The starting design is an 85-residue helical minibinder that rests its first, second and fourth helices against a mostly helical surface of an HdeA/HdeB family protein from Asticcacaulis.

Target sequence: MFGRLVMGMMLVAGAAQAQTAVPPAPVPQSSKQELEEFAKGCAAVYLMAADTAKGDDLSQAMVRGASTVDYYRQSTGLTAEQVNQAITDMRDRLTERLARNPQPSLKELRANCDAAFSRAGG

Starting binder: NKKEDIKIFEKMAPEDLKLAIKTIIEMLKKALKKVMKKKPSEEYEKMKKFVEFVEKNVEKMSKKELVEALMILIEIFQILKEIED

Predicted complex (target, then binder):
Amino acid sequence: MFGRLVMGMMLVAGAAQAQTAVPPAPVPQSSKQELEEFAKGCAAVYLMAADTAKGDDLSQAMVRGASTVDYYRQSTGLTAEQVNQAITDMRDRLTERLARNPQPSLKELRANCDAAFSRAGG
Amino acid sequence: NKKEDIKIFEKMAPEDLKLAIKTIIEMLKKALKKVMKKKPSEEYEKMKKFVEFVEKNVEKMSKKELVEALMILIEIFQILKEIED
């Protein structure tokens, strides 16, 4: 159910590839695999955003990040350890990519993740 | 909105709640180190002890306890982030 709050989740094509993290326009008929790659990317983005977020924005990042991780684990069937490793690897790749090329910014990447939650109605 | 957050967490598997808790604890330790370096206080020591208590016990907590702990840890994180500048 928690993953269903990300209804209409956009494919974050670059999340799995880091270097192509600029999200395309949303497509409502994304495949399961595309939604899983988007979720992995968003989980990493929320974790990174929490480093600089404050107040309600911080709480939102933590809650949405946790929700996204839950969706990713349930959808993929991976163990918690495997999920943690996948998200950590994605975070490391995004960190390296942003250091080399700051566009799209972490804020822009997060905005696409947040948009998916807004379409789910909260 | 605490009620909405609780509903989200109550639908999560215990494994994912534990993962979220372990993740925020790592962030809290870093934040606590920063604020205590700037100005030690009894309140920060209490926060540190709570974080350590959860870390020690997370694997044997019930789902209800995991949700409650996660909510408190997020609140502590919000407080610390406002202080650390």

Helix 1 covers target V63, helix 4 lies along target K54 to M62, and helix 2 reaches from target L47 and M62 across to D70 and R73. All structures here are predicted, and every verdict on binding is computed from them rather than measured. Each trial makes substitutions in the reference, the best binder so far.

Trial 1. Binder D16, in helix 2, forms a salt bridge with target R73 while lying against the like-charged target D70. Would D16N be preferred over the reference for engaging the target?

Result: No, the reference is predicted to bind far better. The variant has no reliable placement. Asparagine keeps the shape but drops the charge, suggesting that the salt bridge outweighs the nearby repulsion.

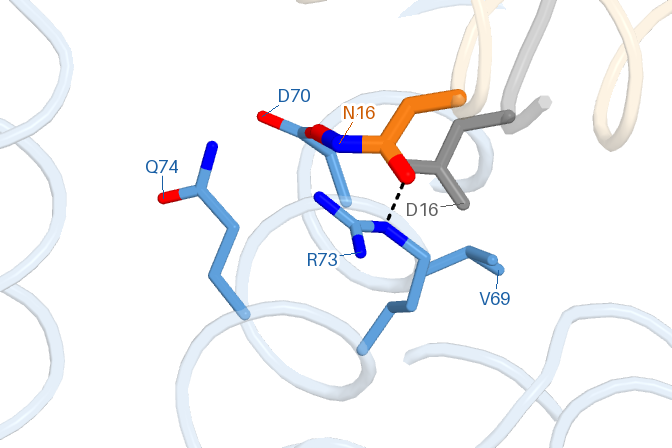
D16N, with the old side chain in gray, the new one in orange, and target V69, D70, R73 and Q74 in blue. Throughout, dashed lines are the polar contacts of just the one model drawn; the text goes by what most predictions agree on, which may be fewer bonds.

Trial 2. In helix 2, E15 pairs with target R73, and L19 touches target V69, V83 and N84. How does E15D + L19F compare with the reference in affinity?

Result: It falls far short in the prediction, with no dependable binding position. The shorter acid may not reach its partner, or the ring may fit poorly; the effects cannot be separated.

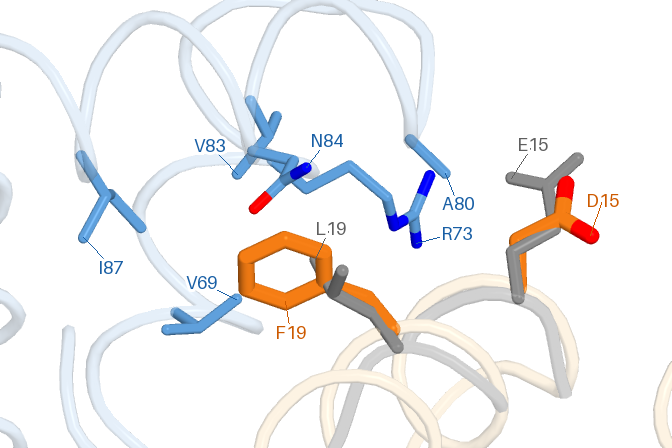
E15D + L19F near target V69, R73, V83 and N84.

Trial 3. Binder F9, in helix 1, rests on target V63. Would one expect F9W to bind less well than the reference?

Result: Yes, much weaker binding is expected. No convincing complex emerges, perhaps because the site suits a phenyl ring and cannot accommodate the larger indole.

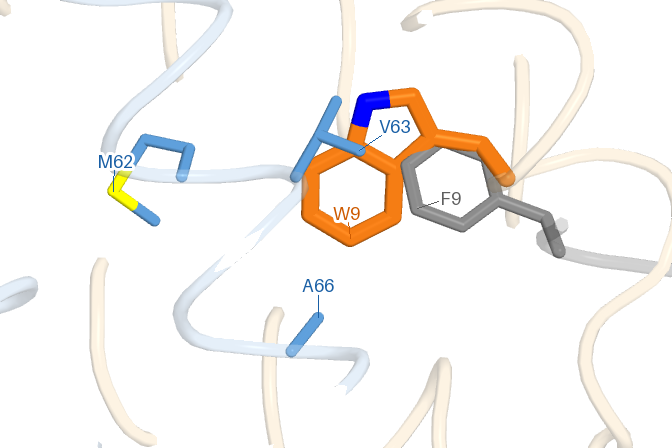
F9W beside target M62, V63 and A66.

Trial 4. In helix 4, F77 touches target L58 and M62, while K81 touches target L58 and hydrogen-bonds to the backbone of target D51. Which binds more tightly, F77L + K81A or the reference?

Result: The reference, by a wide predicted margin. L77 keeps both partners, but A81 loses the hydrogen bond and only grazes target A53, K54 and L58. Binder M27 also loses target L47. Either smaller side chain could leave the interface underfilled.

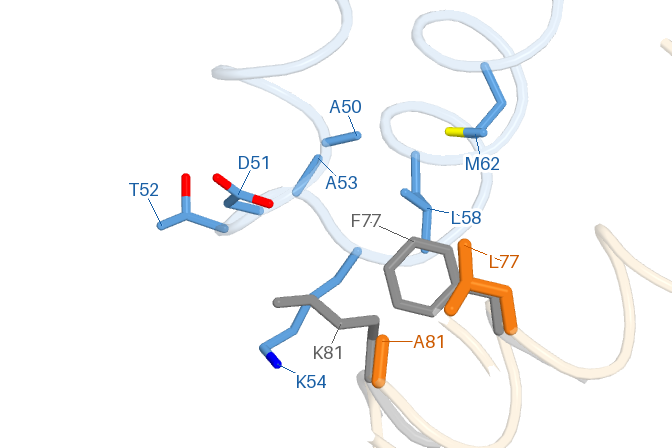
F77L + K81A with target D51, A53, K54, L58 and M62.

Trial 5. Binder D5, in helix 1, lies against target V63. Tighter or looser binding after D5H?

Result: Tighter, as modelled, and D5H is carried forward. H5 touches target S59 as well as V63. A largely neutral ring probably suits the nonpolar valine better than a carboxylate does.

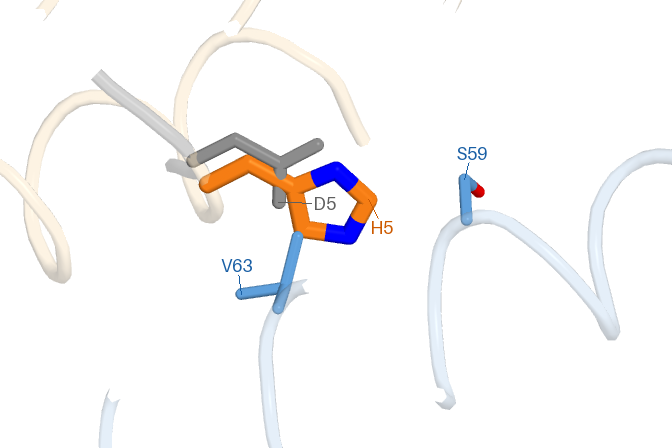
D5H next to target S59 and V63.

Trial 6. In helix 2, I24 contacts target M62, and M27 contacts target L47, A50 and M62. Is I24V + M27D affinity-enhancing, affinity-reducing or neutral?

Result: Strongly affinity-reducing, by prediction, with the binder's position uncertain. Placing a charge against a hydrophobic patch is a likely cost, though the shorter valine may contribute.

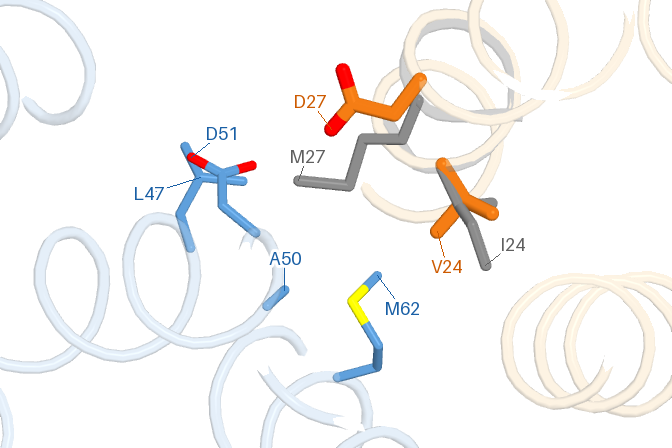
I24V + M27D laid onto the reference's pose, with target L47, A50, D51 and M62.

Trial 7. Binder E15 lies against target R73 and forms a salt bridge with it. Would E15Y be preferred over the reference?

Result: No, the reference has far better computed binding. The variant cannot be placed with confidence. Tyrosine is uncharged, so the arginine may need a second acidic partner alongside binder D16.

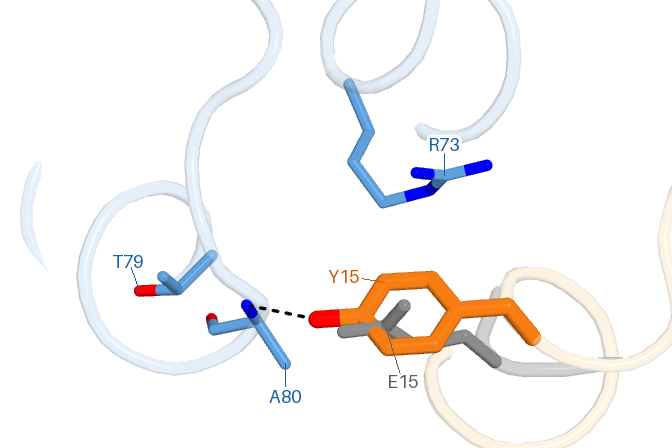
E15Y near target R73, T79 and A80.

Trial 8. In the current reference, L19 only brushes target V69, A80, V83 and N84. How does the affinity of L19V compare?

Result: It is predicted to fall far below the reference, and no clear binding mode appears. Such light contacts do not readily explain the loss; valine's shorter reach or lower helix propensity may matter.

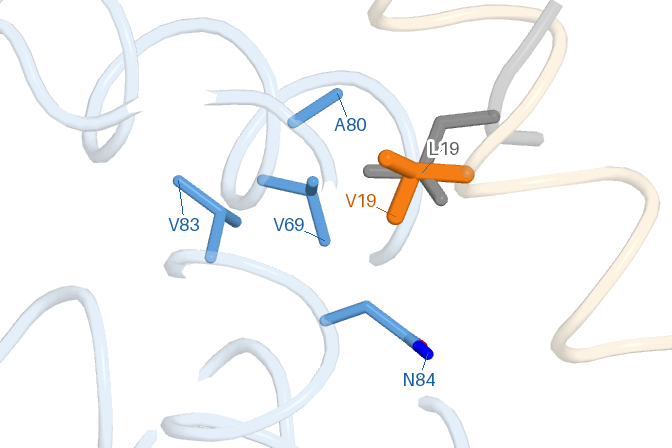
L19V among target V69, A80, V83 and N84.

Trial 9. Binder F77 sits against target L58 and M62. Should one anticipate weaker binding from F77W?

Result: Yes, far weaker binding is anticipated, without a trustworthy model of the complex. Tryptophan is also aromatic, so the difficulty may lie in its size and shape.

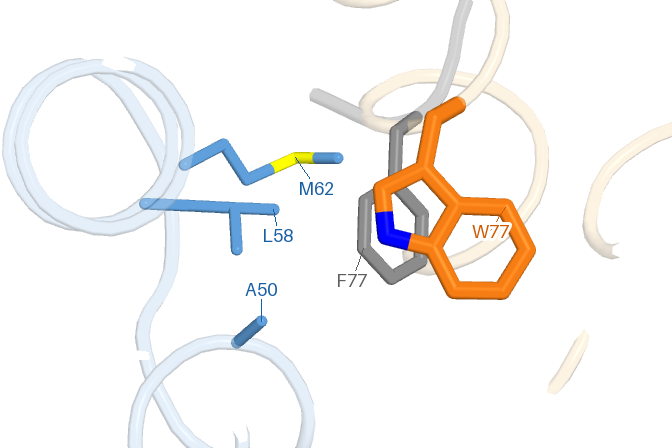
F77W with target A50, L58 and M62.

Trial 10. Binder Q78, in helix 4, touches target G55 and hydrogen-bonds to its backbone. Which binds more tightly, Q78V or the reference?

Result: Q78V, according to the prediction, so it joins D5H in the reference. V78 gives up the hydrogen bond but contacts target G55, L58 and S59. Binder E82 picks up a bond to the target G55 backbone, while M27 loses target L47. The added nonpolar packing plausibly outweighs the losses.

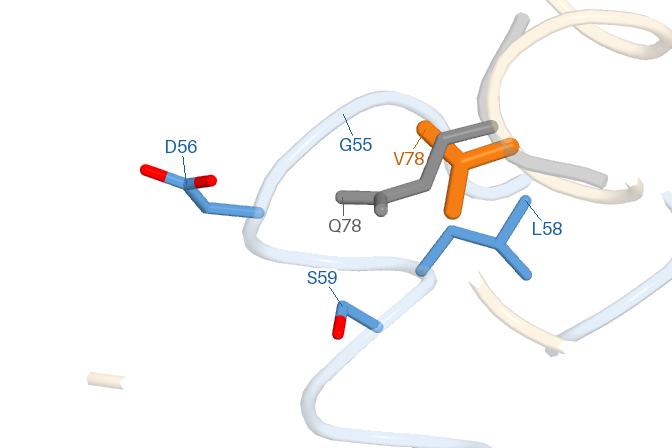
Q78V beside target G55, D56, L58 and S59.

Trial 11. Binder A13, in the loop after helix 1, makes a backbone hydrogen bond to target D70; binder L70, in helix 4, has no consistent contact. Tighter or looser after A13D + L70Y?

Result: Tighter binding is predicted, and both substitutions are kept. D13 retains the backbone bond and forms a salt bridge with target R73, which binder E15 releases. Y70 rests on target A66 and hydrogen-bonds to the backbone of target M62, while V78 loses target S59. Either substitution, or both, could account for the gain.

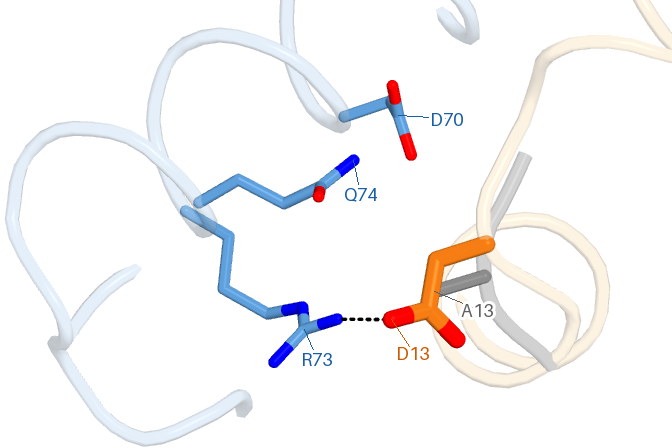
A13D with target D70, R73 and Q74.

Trial 12. Binder D16 still pairs with target R73, and E82, in helix 4, touches target K54. Does D16K + E82D count as affinity-enhancing, affinity-reducing or neutral?

Result: Sharply affinity-reducing, as computed, with no reliable arrangement of the partners. Lysine might complement target D70, but probably repels R73. Shortening binder E82 may add to the cost.

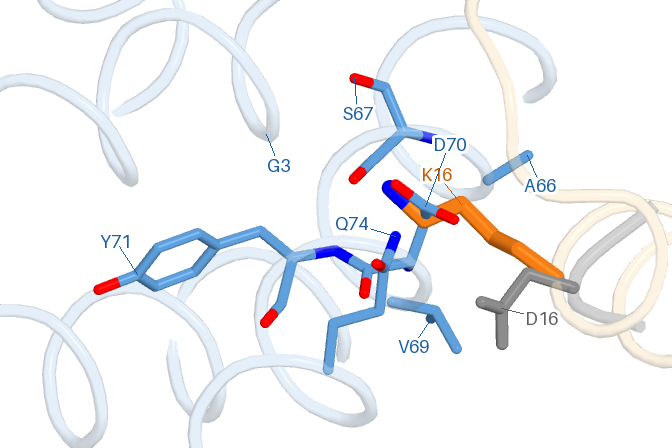
D16K laid onto the reference's pose, near target A66, V69, D70 and Q74.

Trial 13. Binder F9 covers target V63, and K81 engages target L58 and the D51 backbone. Would F9H + K81L be favored over the reference?

Result: No, the reference is expected to bind far better, and the variant's placement is unresolved. Histidine is more polar than phenylalanine, and leucine's side chain cannot donate a hydrogen bond; either could be responsible.

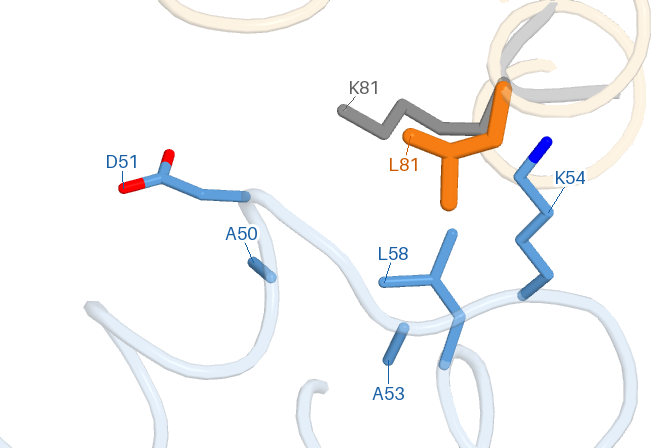
K81L laid onto the reference's pose, with target D51, A53, K54 and L58.

Trial 14. In helix 2, D16 meets target D70 and R73, while A20 just grazes target A66. How does D16F + A20S measure up to the reference in affinity?

Result: Its predicted affinity is far lower. F16 touches target A66, V69, D70 and R73, and S20 makes no lasting contact. The binder shifts: H5 gains target S59 and K81 bonds to the target A53 backbone, but I24 loses target M62 and Y70 loses both its partners. The ring's packing seems not to replace the salt bridge, although serine may share the blame.

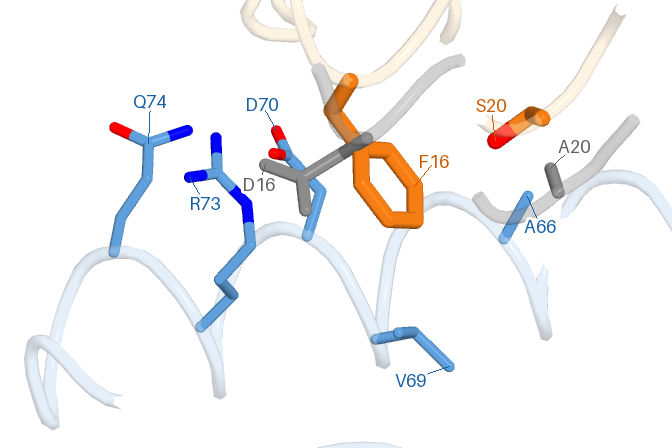
D16F + A20S against target A66, V69, D70 and R73.

Trial 15. Binder M12, in the loop after helix 1, lies across target A66, S67 and D70. Would one expect M12N to bind less well?

Result: Yes, much weaker binding is expected, and no credible binding position is found. Short, polar asparagine probably cannot cover the surface that methionine spans.

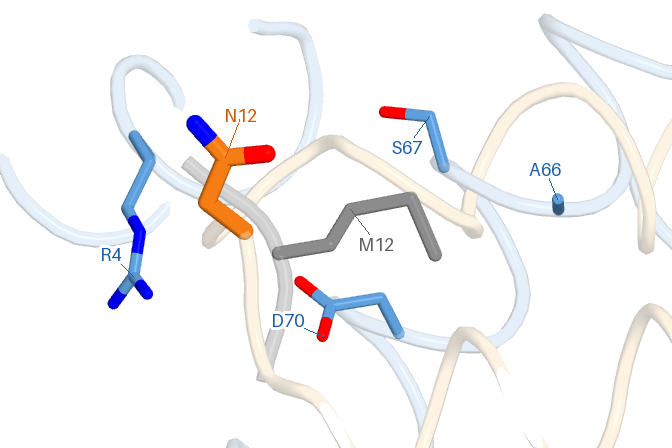
M12N laid onto the reference's pose, with target R4, A66, S67 and D70.

Trial 16. In helix 1, K7 has no persistent target contact, and K11 touches target M1. Which binds more tightly, K7M + K11R or the reference?

Result: Neither; they look equivalent in the prediction, and the reference stays. M7 remains off the interface, and R11 only skims target M1 and D70, suggesting that both positions are peripheral.

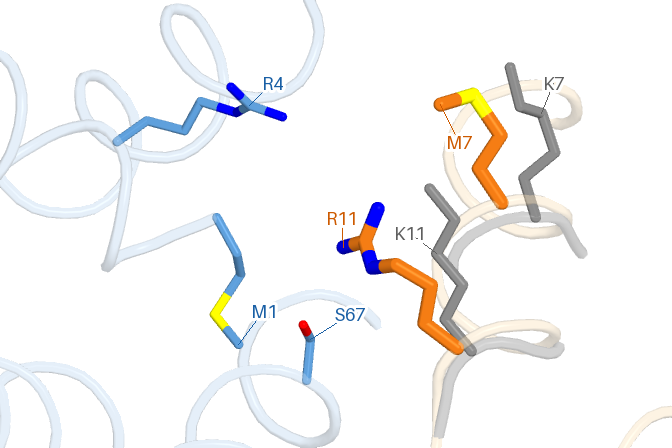
K7M + K11R near target M1, R4 and S67.

The best design overall carries D5H + A13D + L70Y + Q78V. It is predicted to bind far better than the starting design, and its interface is modelled with confidence.

Final binder: NKKEHIKIFEKMDPEDLKLAIKTIIEMLKKALKKVMKKKPSEEYEKMKKFVEFVEKNVEKMSKKELVEAYMILIEIFVILKEIED

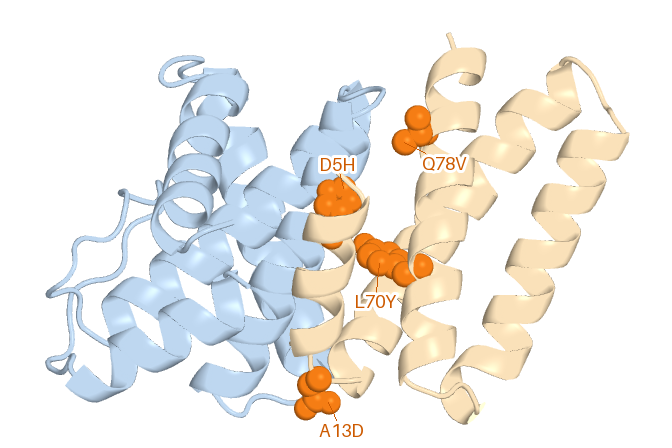
The whole final complex, with the target in pale blue, the binder in pale orange and the substituted side chains as orange spheres.

The predictions favor a binder that covers the target's nonpolar surface with closely fitting side chains. Binder H5, I8 and F9 surround target V63; I24, M27, I74 and F77 gather on target M62; and M12 and Y70 cover target A66. Histidine is preferred to aspartate at binder position 5, and valine to glutamine at 78, beside target L58.

Around that core, they favor acidic partners for target R73: binder D16, supported by E15 or, in the final design, D13. Binder Y70 and K81 supply hydrogen bonds to the target backbone, though neither position is tested alone. At the edges, binder E4 and D85 form salt bridges with target R64 and K54.

The predictions argue against removing the charge at binder position 16, enlarging F9 or F77 to tryptophan, shortening L19, or making M12 small and polar. A charge at binder position 27 and the loss of K81 also look unfavorable, although that evidence comes only from paired substitutions.